# A helical minibinder for a Nocardiopsis ADP-ribosylglycohydrolase

How can a small protein cover a greasy surface while also accommodating the charged groups in and around it? That is the problem posed by this largely helical site on an ADP-ribosylglycohydrolase family protein from an unclassified Nocardiopsis. All structures and effects here are predictions from a computational model, and no binding has been measured.

Target sequence: MAAERIVRAERSLRGLALGDAFGDRFFLPADEAEQAVAGRRIPEPPWEWTDDTAMAASVFAVLSAHGRIVQDELARDLADRYDPSRGYGPSMHRLLRAVAAGEPWEEAARSQFGGEGSHGNGAAMSAQDTVPFALWCAAGHLDDEVEALWTAVAGGGDRDTTCAIAGGVVAARTGGAGVPPAWRAACEPLPEWAFAAGGDGVRGWAGPGPSGRR

Starting binder, 72 residues: MDDDLLDILRDFGFIAVFVFFFKALFDAPDLTEEERRRFIDQLLSDPFEFLEDNFPILMRRIRRFDRRRRRR

Predicted starting complex, target first:
């Protein structure tokens, strides 16, 4: 049961990384993106993942080490792994730099919460509805990661994020079954540090499982 | 063993949802400091409950879809 959860979480992280990297390749002029999606043109390698995957890798590492999200440890890991070239938004850049400089994350977060933005009442497919759309894509294709990703990217918007969410949810079930080997080879590998925590947090998460390895 | 979408969201889907909403809470306008703290605490504690409380229409649609899939 605990071993099943960590295997599922790892599968999901790998699917999230694939979706993130796949979706990011469609940041193209709108007509080019529409043509590539309509023709299902597979993007040229390499497929590099973004801040979505970097953050998900940190969440996975903390869960692996502690069995739960320990807020101070997550903030520290995010700041320690912070790479400014990964596409973070301005608020996340400011937060992660402040935490890296030694500011407690709650204080750094509080200074960012006063920022301005908009509350649009836009259509369900707006950027502010990214999670609902991505989950809809996953729910419709829960046994088919490739189809879930094509459906997600066809919706436009924040493609790397919608594809990351949809890919992560579907891969938790499929384990990447049906994903062409060329897609795996195209995708930037996950960092080794995401898996460095070993079994300590996993054991605390659900205790010792059977010794069978699969 | 058939997995349903709800079990997947409880077990791992919160990582994906967590990442998105954690980022979004720093860009969200018009929340009070107390509201943001409450959302962050809820998200860190239980991303599935966060979805239930804040996206009930979507979660209802997912449950309906998942029930139909299980009955096949």
């Amino acid at each position: 049961m605990a071993a099943e959860r960590i295997v599922r979480a790892e599968r999901s992280l790998r699917g999230l990384a694939l979706g993130d990297a796949f979706g990011d390749r469609f940041f193209l002029p709108a007509d080019e993106a529409e043509q590539a999606v309509a023709g299902r043109r597979i993007p040229e390698p390499p497929w590099e993942w973004t801040d979505d995957t970097a953050m998900a890798a940190s969440v996975f590492a903390v869960l692996s080490a502690h069995g739960r999200i320990v807020q101070d440890e997550l903030a520290r890991d995010l700041a320690d792994r912070y790479d400014p070239s990964r596409g973070y938004g301005p608020s996340m850049h400011r937060l992660l730099r402040a935490v890296a400089a030694g500011e407690p994350w709650e204080e750094a977060a509080r200074s960012q919460f006063g920022g301005e933005g908009s509350h649009g009442n836009g259509a369900a497919m707006s950027a502010q509805d990214t999670v609902p759309f991505a989950l809809w894509c996953a729910a419709g294709h829960l046994d088919d990661e490739v189809e879930a990703l094509w459906t997600a990217v066809a919706g436009g918007g924040d493609r790397d994020t919608t594809c990351a969410i949809a890919g992560g949810v579907v891969a938790a079930r499929t384990g990447g079954a049906g994903v062409p080997p060329a897609w795996r080879a195209a995708c930037e590998p996950l960092p080794e540090w995401a898996f460095a925590a070993g079994g300590d947090g996993v054991r605390g998460w659900a205790g010792p499982g059977p010794s069978g390895r699969r | 063993m058939d997995d349903d979408l709800l079990d997947i969201l409880r077990d791992f889907g919160f990582i994906a949802v967590f990442v998105f909403f954690f980022k979004a809470l720093f860009d969200a306008p018009d929340l009070t400091e107390e509201e943001r703290r409450r959302f962050i605490d809820q998200l860190l504690s239980d991303p599935f409950e966060f979805l239930e409380d804040n996206f009930p229409i979507l979660m209802r649609r997912i449950r309906r879809f998942d029930r139909r899939r299980r009955r096949r």

Each round mutates the binder and compares the result with the reference, the best design so far.

## The central helix and its surroundings

Q: In round 1, what does changing Ile15 to Phe do?

A: It is predicted to be neutral, and the reference stands. Isoleucine rests on target Ala56 and Val59, and the ring additionally reaches Ser12, Leu13, Phe60 and Leu63. This mostly nonpolar patch seems to accept either shape.

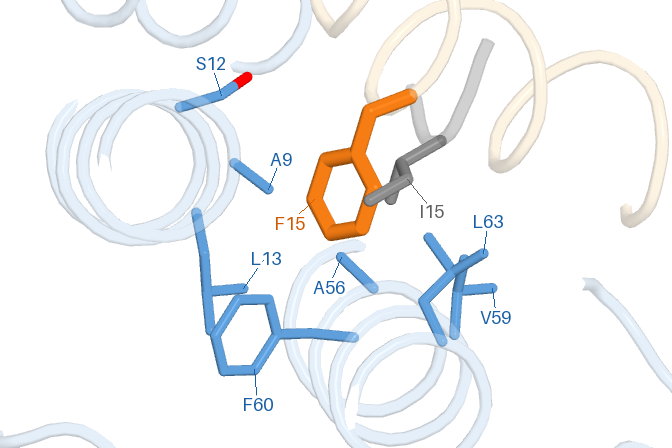
Ile15 to Phe near target Ala56, Val59 and Phe60, with the old side chain gray, the new one orange and target residues blue. The close-ups each come from a single predicted structure, whose polar contacts are dashed; some don't hold up in repeat predictions, and the text doesn't count them.

Q: How does Phe18 to Lys fare?

A: It is predicted to impair binding and is dropped. Phenylalanine lies against target Val59, Ile69 and Leu74, whereas the lysine variant cannot be placed reliably. A charge is probably costly among these hydrocarbon side chains.

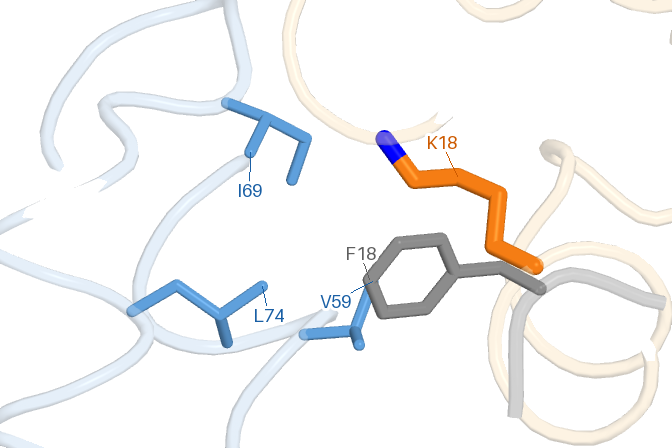
Phe18 to Lys beside target Val59, Ile69 and Leu74.

Q: What follows from Leu51 to Tyr, in the fourth helix?

A: Predicted binding is about unchanged, so leucine stays. Neither residue touches the target consistently. The binder repositions, with Leu44 reaching target Trp105 and Phe21 leaving target Val131.

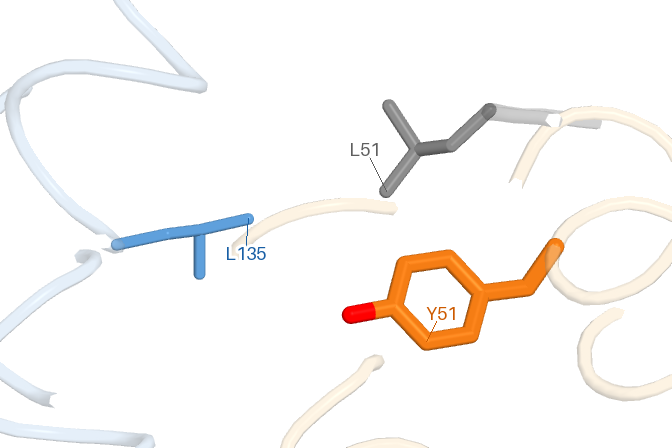
Leu51 to Tyr near target Leu135, with the old binder overlaid on the new pose.

Q: What about Phe12 to Gly, early in the central helix?

A: The result is a large predicted gain, and this becomes the reference. The ring sat against target Ala9 and Ser12, while glycine only skims that area. The binder resettles, bringing Leu5 onto target Leu135 and the Arg10 backbone into a hydrogen bond with target Arg5. The ring may have obstructed a better fit.

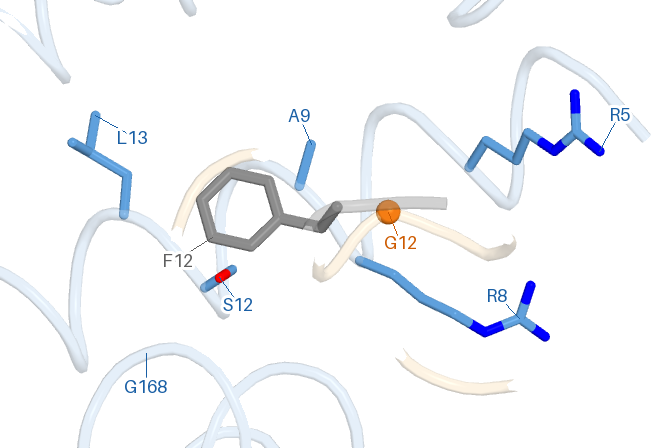
Phe12 to Gly beside target Arg5, Arg8, Ala9 and Ser12.

## The flanking helices

Q: What is the effect of Ile8 to Val, in the first helix?

A: It is predicted to be neutral and is not kept. The shorter side chain retains target Val169 and Arg173 but loses Leu142, a contact that appears dispensable.

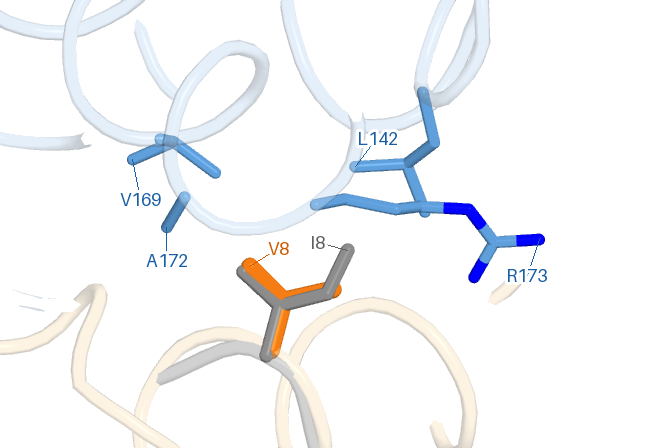
Ile8 to Val beside target Leu142, Val169 and Arg173.

Q: And Ile8 to Asn?

A: Again predicted binding hardly moves, and isoleucine remains. Asparagine replaces the nonpolar contacts with hydrogen bonds to the backbone of target Val169 and Arg173. These may compensate, letting the position take either chemistry.

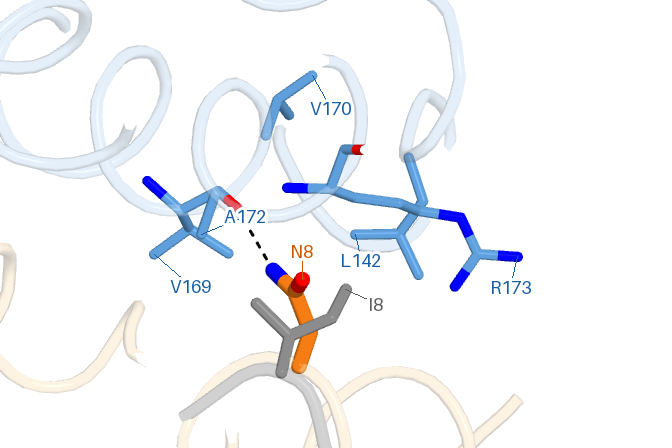
Ile8 to Asn beside target Val169 and Arg173.

Q: What does Ile40 to Met do in the third helix?

A: It is predicted to improve binding and joins the reference. Both residues touch target Phe113, but the binder moves. Asp3 gains a salt bridge to target Arg8 and a backbone hydrogen bond to target Arg173, while Leu5 leaves target Leu135. Flexible, unbranched methionine may permit this seating.

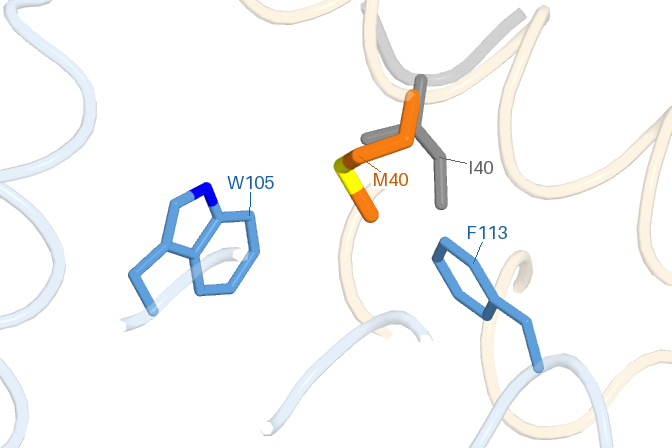
Ile40 to Met beside target Trp105 and Phe113.

Q: How do Ser45 to Asn and Arg69 to Pro fare together?

A: The pair is predicted to be neutral, leaving the reference as it is. Asn45 makes a new hydrogen bond to target Gln71. Proline gives up arginine's contact with target Leu142 but also removes a positive charge near target Arg173. Elsewhere, the links made by Asp3 disappear, so gains and losses may cancel.

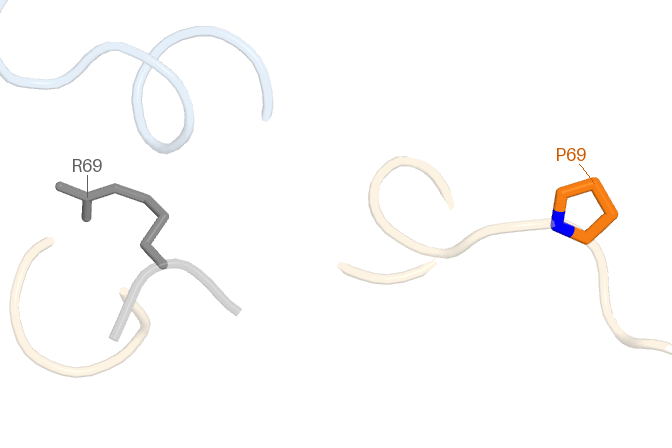
Arg69 to Pro, overlaid on the new pose, with no target residue close enough to draw.

Q: What happens with Leu5 to Ala, in the first helix?

A: A large predicted loss follows, so leucine is retained. It only grazes target Ala139, Leu142 and Val169, and alanine keeps just a faint touch on Leu142 as the binder shifts. Such light contacts hardly explain the effect; leucine may also support the binder's own fold.

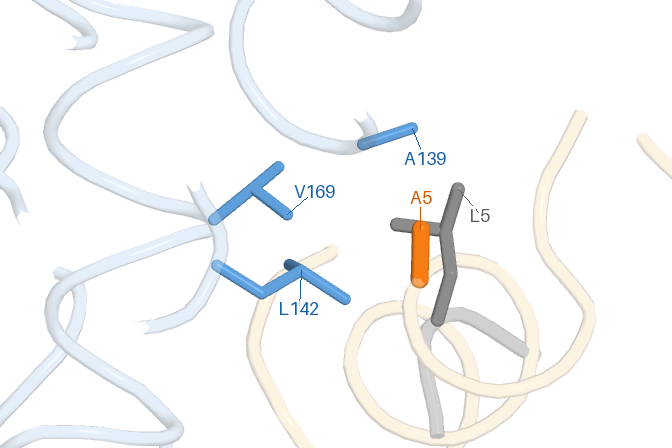
Leu5 to Ala near target Ala139, Leu142 and Val169.

Q: What comes of Glu33 to Asp with Phe65 to Trp?

A: Together they are predicted to be beneficial, and both enter the reference. Asp33 draws back from target Phe113 and Gly114. In the last helix, tryptophan extends phenylalanine's contact with target Ala139 to Leu135 and Trp136. Broader nonpolar coverage is a plausible cause, but neither mutation is tested alone.

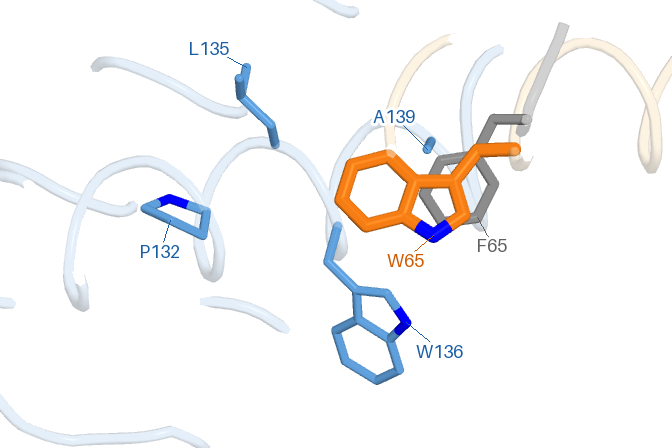
Phe65 to Trp beside target Leu135, Trp136 and Ala139.

## The core and rim of the interface

Q: How does Phe20 to Gln, in the central helix, compare?

A: It is predicted to be strongly deleterious and is discarded. The ring contacts target Ala127, Thr130, Val131 and Thr161. Glutamine keeps Val131 and Thr161, reaches Ile165 and hydrogen-bonds to Asp52, while the binder shifts. The new bond apparently cannot repay the loss of a broad aromatic surface.

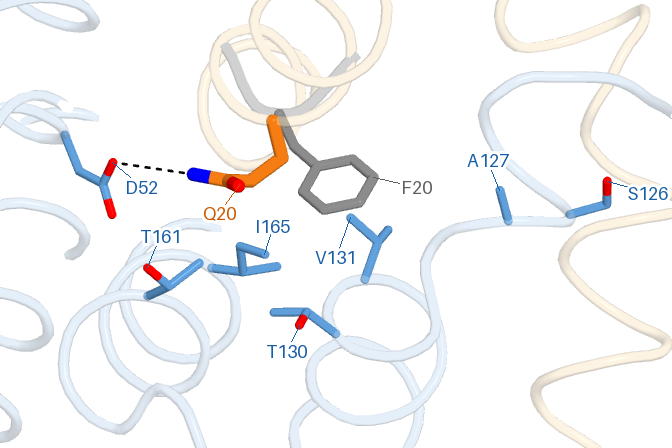
Phe20 to Gln among target Asp52, Ala127, Thr130, Val131 and Thr161.

Q: What do Arg10 to Leu and Ile62 to Val do together?

A: They are predicted to impair binding sharply, and neither is kept. Arg10 has no stable target partner, and leucine merely brushes target Arg5. Val62 keeps isoleucine's contact with target Leu135 and adds Pro132 and Trp136. These local changes do not explain the loss or show which mutation causes it.

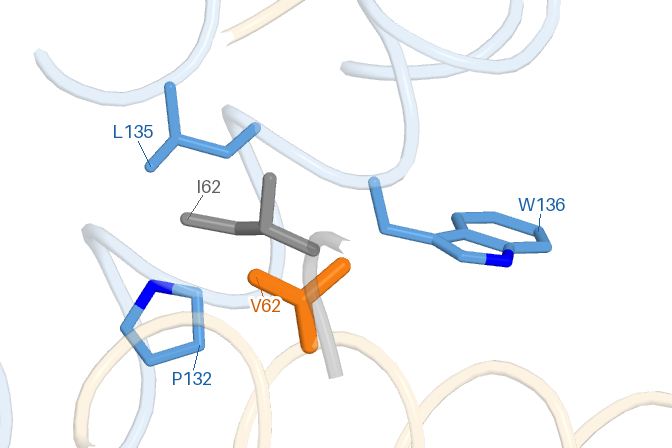
Ile62 to Val near target Pro132, Leu135 and Trp136, with the old binder overlaid on the new pose.

Q: What is the outcome of Phe55 to Trp, in a binder loop?

A: It gives a predicted loss, and phenylalanine stays. Neither ring holds a lasting target contact, yet the binder moves and Leu5 leaves target Val169. The effect is presumably indirect, perhaps through the binder's internal packing.

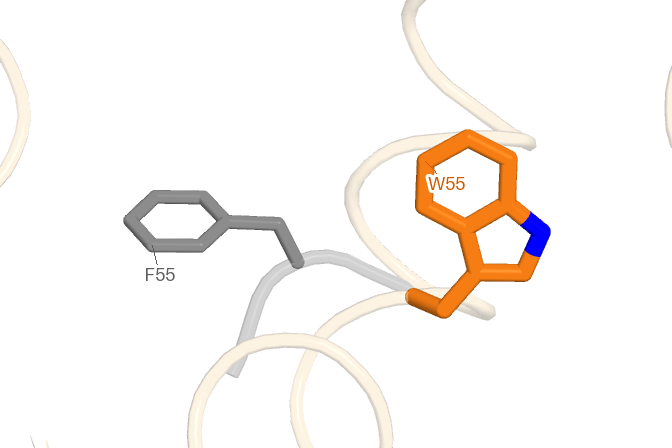
Phe55 to Trp, overlaid on the new pose, with no target residue close enough to draw.

Q: How does Phe20 to Tyr fare?

A: This mutation is predicted to be neutral, so the reference holds. Tyrosine loses target Ala127 but preserves Thr130, Val131 and Thr161. Set beside glutamine, it suggests that the pocket tolerates a polar group as long as the ring remains.

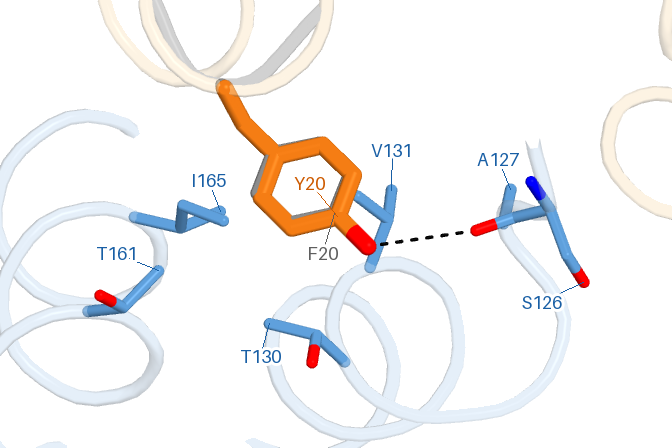
Phe20 to Tyr among target Ala127, Thr130, Val131 and Thr161.

Q: What about Arg10 to Leu with Gly13 to Ala?

A: The predicted loss is large, and both are dropped. Leu10 now meets target Pro210. Gly13 lies lightly against target Arg8, Ser12 and Ala172, whereas alanine skims Leu135 and Val169. The added methyl may crowd the central helix. Arg10 to Leu is also suspect, having appeared in both this pair and an earlier damaging one, but it is never isolated.

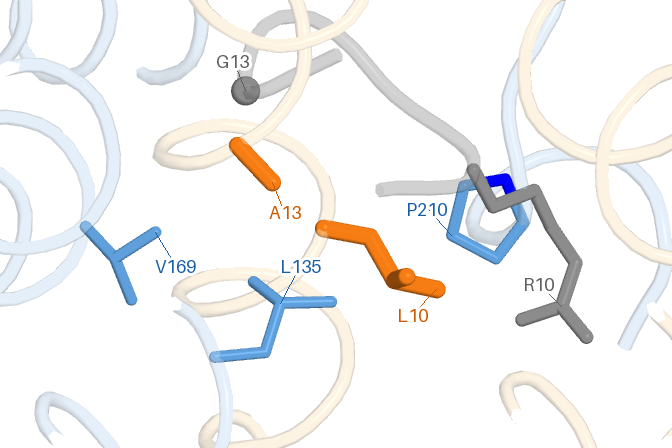
Gly13 to Ala and Arg10 to Leu near target Leu135, Val169 and Pro210, with the old binder overlaid on the new pose.

Q: What results from Lys23 to Glu with Pro47 to Ala?

A: Binding is predicted to suffer greatly, and the reference is unchanged. Lys23, in the central helix, forms salt bridges with target Asp51 and Asp52. The variant docks differently, with Glu23 against target Leu63 and Ile69, and position 47 trading a light touch on target Ile69 for one on Leu135. Repulsion from the aspartates is a likely cause, though losing proline's rigidity could contribute.

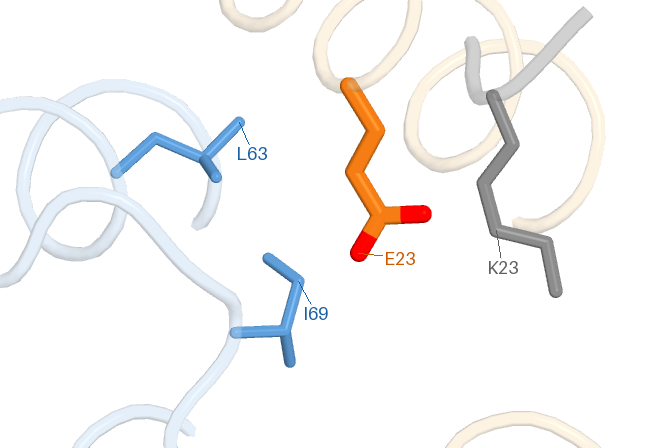
Lys23 to Glu near target Leu63 and Ile69, with the old binder overlaid on the new pose.

## The whole interface

The best design comes from round 10 and carries Phe12 to Gly, Glu33 to Asp, Ile40 to Met and Phe65 to Trp. It shows a large predicted gain over the start, and its interface is modelled with confidence.

Final binder: MDDDLLDILRDGGFIAVFVFFFKALFDAPDLTDEERRRFMDQLLSDPFEFLEDNFPILMRRIRRWDRRRRRR

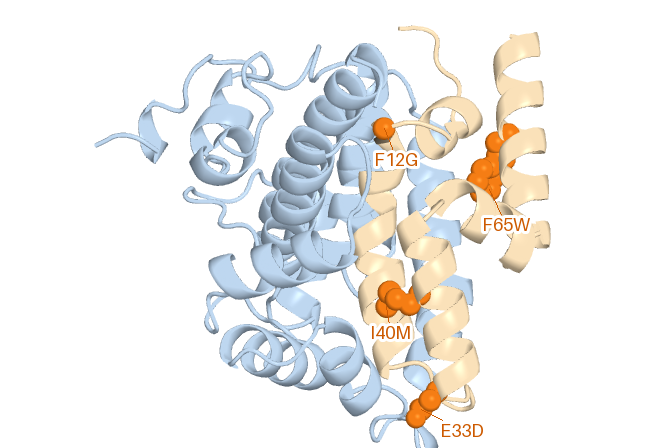
The final complex, with the target pale blue, the binder pale orange and the mutated side chains as orange spheres.

The predictions favor a hydrophobic central helix, with Phe18 against target Val59, Ile69 and Leu74, and Phe or Tyr at binder position 20 against target Thr130, Val131 and Thr161. Binder Phe22 and Phe26, never mutated, cover target Met92, Leu95 and Trp105, while Lys23 supplies a positive charge for target Asp51 and Asp52.

Around this core, the favored binder has glycine at 12, leucine at 5 and methionine at 40, the last finally resting on target Trp105. Its Trp65, adopted together with Asp33, covers target Leu135, Trp136 and Ala139, and its Asp3 and Asp11 pair with target Arg8. Binder positions 8, 15 and 51 tolerate the alternatives tried.

The predictions argue against a bulky ring at binder position 12, lysine at 18, glutamine at 20, alanine at 5 and tryptophan at 55. On the weaker evidence of paired mutations, they also discourage an acid at 23 and leucine at 10.